# Mutating a minibinder against minor tail protein Z

The site on minor tail protein Z, from an unclassified Caudoviricetes phage, is largely helical and rich in arginine. Its long, flexible, positively charged side chains are costly to remove from water, so a binder must compensate for whatever it buries while also fitting the polar groups between them. All structures and outcomes here came from computation, and none was measured experimentally.

Target sequence: MSVTVNLDEIIKKLPTEKEARLAASRAINRASQSSRTQATKEVRKDYIIKAGRVNSIAKVRRSNSSNLEAEVNWSGEMIPLHEFRVKPKKQNNSKRRRPQVQAQISKKSGYATYKGTYIGSSGFVWKRKTVKRLPVRAILGPAVAHLLNADAVKQRIMDRAEEILDKRLEHEINRMLSK

Starting binder, 74 residues: MTELEKEEKEILKEALEEVKENFAWAKEELPREKFKNYIKEELKAILKDSYGYSPERINSILDKFEDLIEEAYE

The binder initially met the target through its first two helices. Each design was made from, and compared with, the best one so far, called the reference. Mutations always refer to the binder.

## Design 1

E10D + E18D + S50D + Y51W scored above the starting binder and became the reference. On helix 1, Glu18 had simply rested against target Arg30, whereas the shorter Asp18 also formed salt bridges with Arg30 and Arg168. On helix 2, Trp51 kept the tyrosine's contact with target Arg26 and reached Arg175, plausibly because indole offers arginine a broader face. Asp50 preserved the serine's hydrogen bonds to target Arg26 and Asn29, and position 10 stayed outside the interface. Binder Glu21 also gained a salt bridge with target Arg160. No mutation could be credited alone.

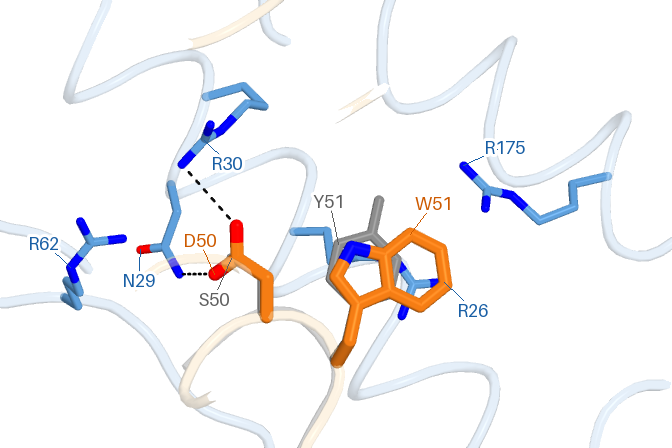
S50D and Y51W near target Arg26, Asn29 and Arg175, with old side chains gray, new ones orange and target residues blue. Only one of the repeated predictions is pictured each time, with dashes for its possible hydrogen bonds; the text goes by what most predictions agree on, which may be fewer bonds.

## Design 2

E14Q + D18N + E29K + E42Y was strongly disfavored by the calculation, which found no reliable binding mode. In the reference, binder Glu14 paired with target Arg168 and Arg175, and Asp18 with Arg30 and Arg168. Amides can hydrogen-bond but cannot balance those charges. Lys29 put a cation where glutamate had adjoined target Lys50, while Glu42 had only grazed Arg62. Removing so much negative charge probably contributed.

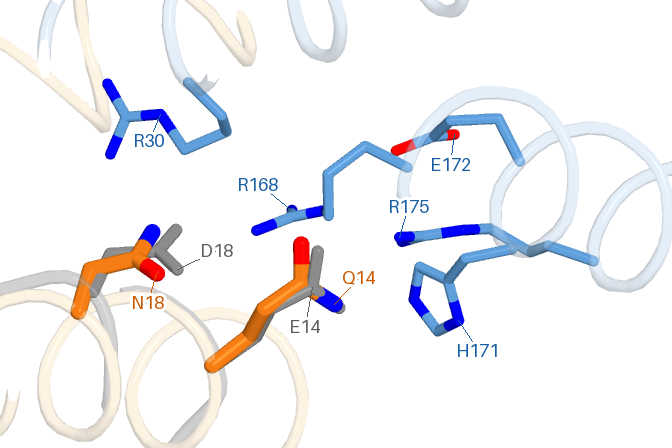
E14Q and D18N, overlaid on the reference pose, near target Arg30, Arg168 and Arg175.

## Design 3

With E14R + N22Y + E29I + Y38L, the modelled interface deteriorated sharply and placement became uncertain. Arg14 would face the target arginines that glutamate had paired with. Binder Asn22 had hydrogen-bonded to target Thr37, and Glu29 to the backbone of Ala51 and Gly52. Tyrosine may have been too large for the former role, and isoleucine has no polar side chain for the latter. Tyr38 had made no lasting target contact.

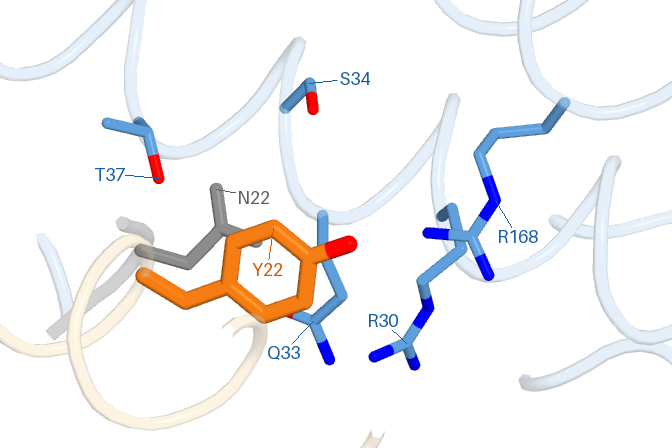
N22Y, overlaid on the reference pose, beside target Gln33 and Thr37.

## Design 4

A45F + D50H scored far below the reference, with no dependable docking. Binder Ala45 had lain at the fringe of target Arg62, while Asp50 had fitted against Arg26 and hydrogen-bonded to Asn29. Either new ring could have crowded this face of helix 2, and histidine also gave up the negative charge.

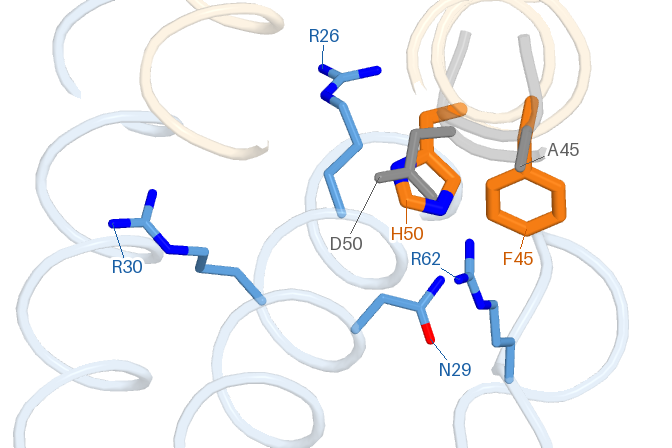
D50H and A45F near target Arg26, Asn29 and Arg62.

## Design 5

The calculation disfavored E21S + N22M. Binder Glu21 lost its salt bridge with target Arg160, and the serine only brushed Arg30. Met22 lay against target Arg30 and Gln33 but lacked the asparagine's hydrogen bonds to Thr37. The added nonpolar contact apparently did not repay the lost polar interactions.

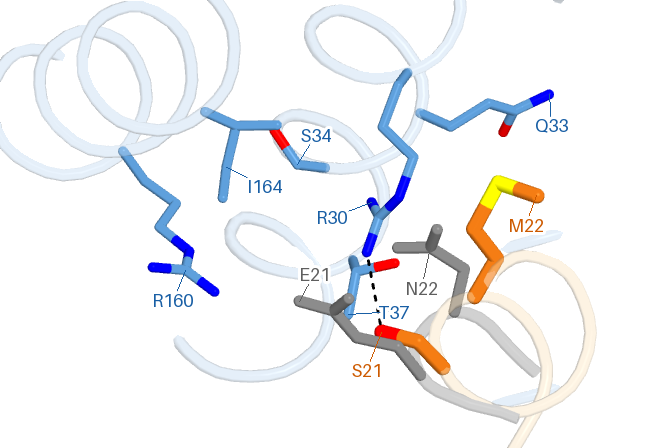
N22M and E21S near target Arg30, Gln33, Thr37 and Arg160.

## Design 6

E14T + N22Q + E29L + D50Q fell far below the reference and could not be placed with confidence. Thr14 removed the charge facing target Arg168 and Arg175, and Leu29 could not accept hydrogen bonds from the backbone of Ala51 and Gly52. The glutamines remained polar but lengthened the side chains that had met target Thr37 and Asn29. Several interactions may have been disturbed together.

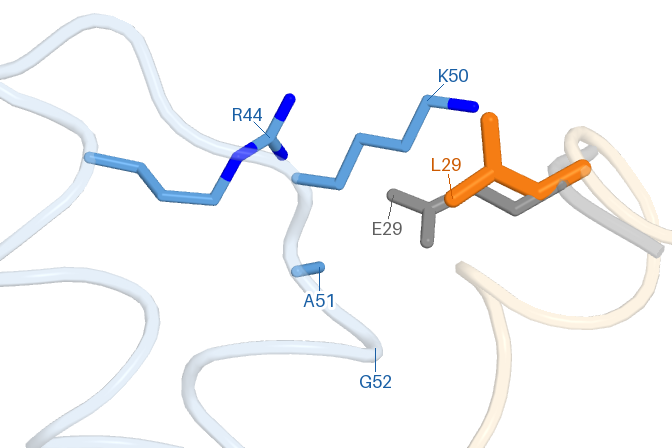
E29L, overlaid on the reference pose, beside target Lys50, Ala51 and Gly52.

## Design 7

D18M + D50N was heavily disfavored, leaving the binder's position unresolved. Met18 could not reproduce the aspartate's salt bridges with target Arg30 and Arg168. Asn50 kept nearly the same shape beside target Arg26 and Asn29 but lost the charge. Since the starting binder had docked with a neutral serine there, position 18 was a plausible cause, though it was not tested separately.

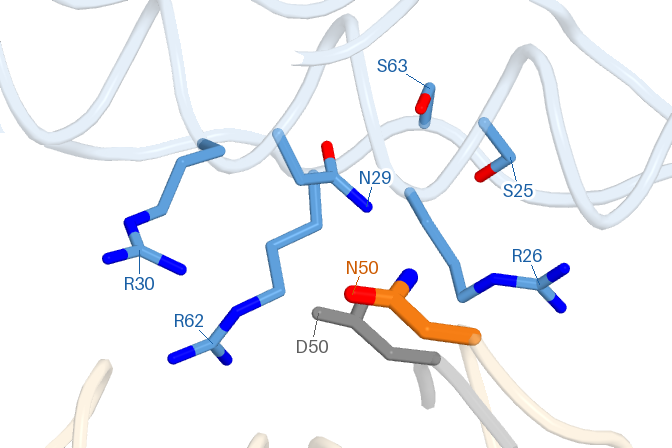
D50N near target Arg26, Asn29 and Arg62.

## Design 8

E14M + I46E + D49E + D50R made the modelled interface deteriorate severely, and no trustworthy arrangement emerged. Met14 removed the carboxylate serving target Arg168 and Arg175, and Arg50 introduced a long cation beside target Arg26. Glu49 retained the charge that had paired with target Arg62 but extended its reach. Ile46 had no persistent target contact, so a charge there might instead have disturbed the binder's fold.

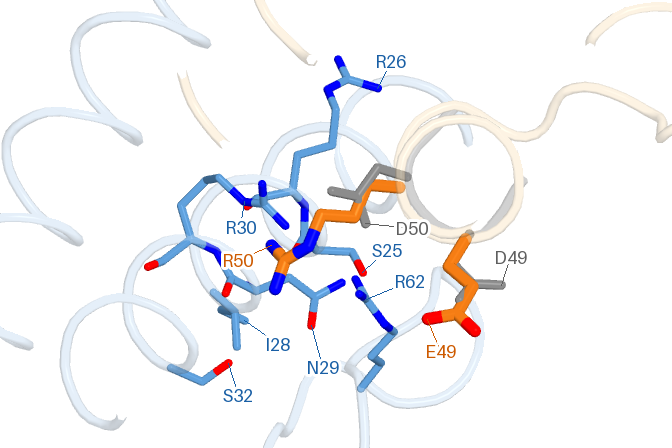
D50R and D49E, overlaid on the reference pose, near target Arg26, Asn29 and Arg62.

## Design 9

E14D + E41K was favored by the calculation and was carried forward as the reference. Shortening residue 14 kept its salt bridge with target Arg168 but exchanged contacts with His171 and Arg175 for a salt bridge and backbone hydrogen bond with Arg30. The like-charged target Glu172 remained close. Position 41 had no stable target contact before or after, making Asp14 the likelier contributor, although it was not isolated.

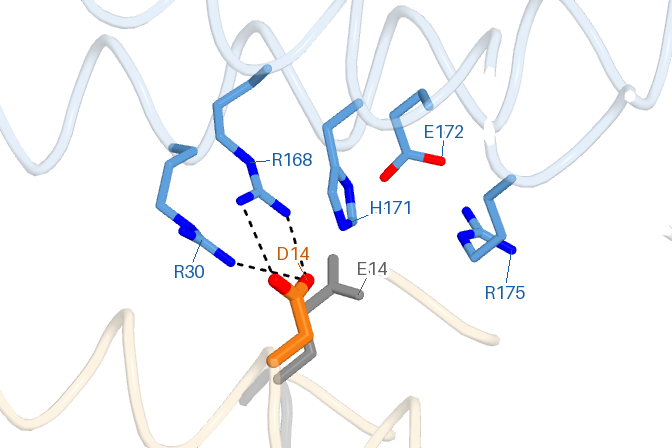
E14D among target Arg30, Arg168, Glu172 and Arg175.

## Design 10

The mutations I11A + I39V + A45L + A72L improved the modelled interface, and this design became the reference. Binder Leu45 made marginal contact with target Arg62, while positions 11, 39 and 72 remained away from the target. The contacts did not explain the gain, which may have reflected changes within the helical bundle.

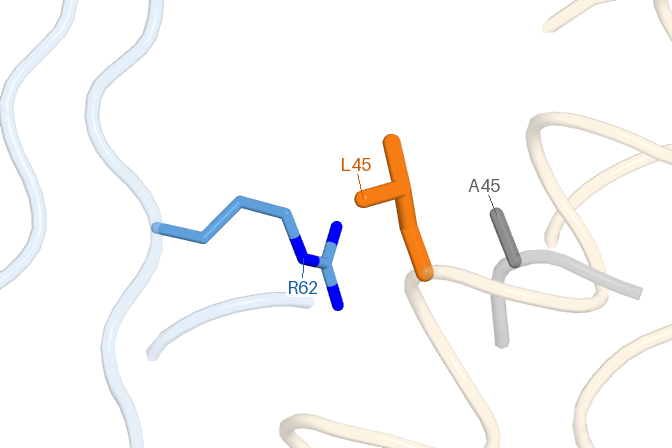
A45L beside target Arg62.

## Design 11

I46N + D50Q scored below the reference. Binder Gln50 kept the hydrogen bonds to target Arg26 and Asn29 but lost a salt bridge with Arg62 that Asp50 had by then acquired. Asn46 lost the isoleucine's faint contact with the same arginine. Glutamine at position 50 was thus compatible with docking, but the result suggested that the charge was useful.

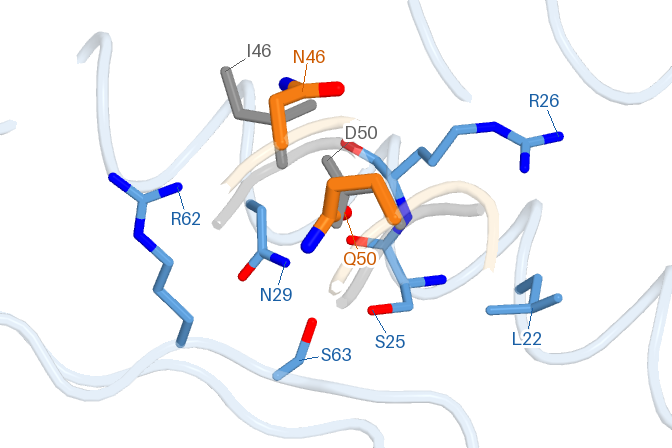
D50Q and I46N near target Arg26, Asn29 and Arg62.

## Design 12

For D14E + D18P + N22R + D49Q, the modelled interface deteriorated greatly. Binder Glu14 regained target His171 and Arg175, but Pro18 lost the salt bridge with Arg30 and may have distorted helix 1. Arg22 gave up the hydrogen bond to target Thr37 and approached the like-charged Arg36. Gln49 retained only a hydrogen bond to target Arg62, losing the salt bridge and the contacts with Ser25 and Asn64.

Elsewhere, binder Glu21 traded its pairing with target Arg30 for contact with Thr37, Trp51 left Arg175, and Glu42 paired with Arg62. Earlier references had carried Glu14, so the other mutations were likelier causes of so large a decline.

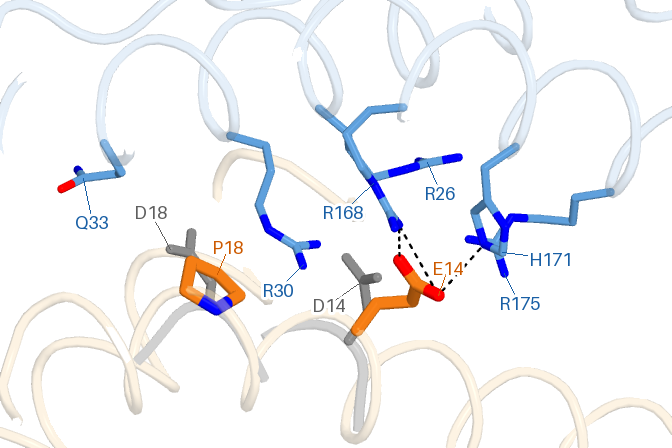
D14E and D18P near target Arg30, Arg168, His171 and Arg175.

## Design 13

D14S + D18A + N22L + W25F scored far below the reference and yielded no credible complex. The binder lost both aspartates paired with target Arg30, along with the amide bonded to Thr37. Phe25 offered less surface than the tryptophan that had covered target Ala51 and Gly52, but its effect could not be separated from those polar losses.

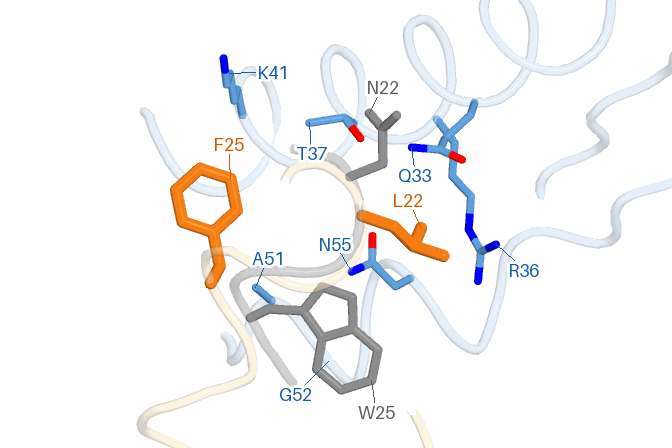
N22L and W25F near target Gln33, Thr37, Ala51 and Gly52.

## Design 14

The calculation strongly disfavored E21A + E29P + L45A + I46V, and the binding geometry was uncertain. Ala21 removed a partner of target Arg30. Pro29 could not replace the glutamate's hydrogen bonds to the backbone of target Ala51 and Gly52, and may have bent the end of helix 1. Binder Leu45 and Ile46 had only skimmed target Arg62, so the helix 1 mutations seemed more consequential.

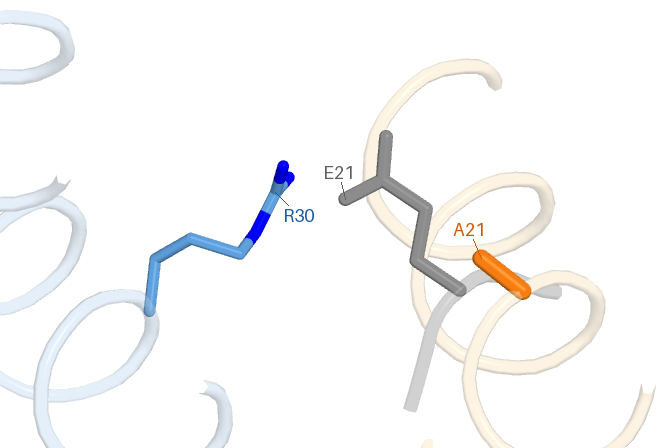
E21A, overlaid on the reference pose, beside target Arg30.

## Design 15

E29N + D50Y scored much lower than the reference, with no convincing placement. Binder Asn29 was shorter than the glutamate that had reached target Ala51 and Gly52, and was uncharged beside Lys50. Tyr50 put a bulky neutral ring where aspartate had engaged target Arg26, Asn29 and Arg62. Either change could have been responsible.

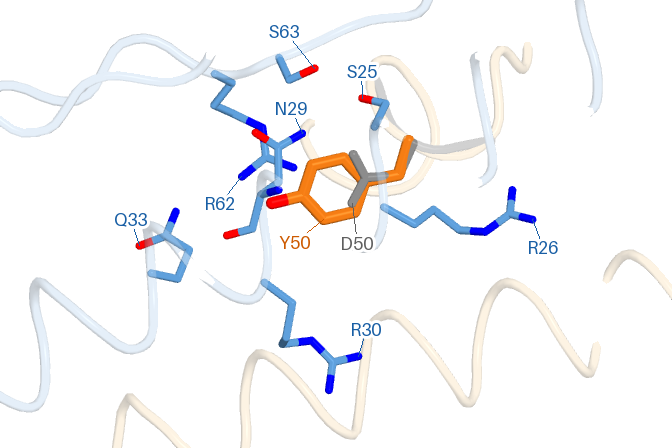
D50Y, overlaid on the reference pose, near target Arg26, Asn29 and Arg62.

## What the predictions favor

Design 10 was the best overall, accumulating the mutations of designs 1, 9 and 10. It scored far above the starting binder, and its interface was predicted with confidence.

Final sequence: MTELEKEEKDALKDALEDVKENFAWAKEELPREKFKNYVKKELKLILKDDWGYSPERINSILDKFEDLIEELYE

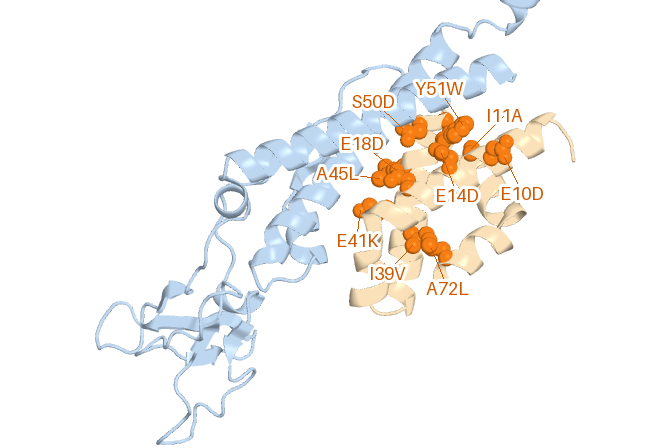
The final complex, with the target pale blue, the binder pale orange and side chains that differ from the start shown as orange spheres.

The predictions favored acidic side chains facing the target's arginines. On helix 1, binder Asp14, Asp18 and Glu21 converged on target Arg30, with Asp14 also reaching Arg168. On helix 2, Asp49 and Asp50 paired with target Arg62, and Asp50 also hydrogen-bonded to Arg26 and Asn29. Short aspartates appeared well suited to positions 14, 18, 49 and 50.

Hydrogen-bonding side chains were favored at binder position 22, where asparagine met target Thr37, and at 29, where glutamate met the backbone of Ala51 and Gly52. Aromatic rings supplied the broad contacts: binder Phe23 against target Gln33, Trp25 over Ala51 and Gly52, and Trp51 against Arg26 and Arg175.

The calculation disfavored designs that neutralized or reversed the interface acids, replaced Asn22, put a ring at position 50, or introduced proline into helix 1. Because every design combined mutations, these patterns were better supported than any single substitution.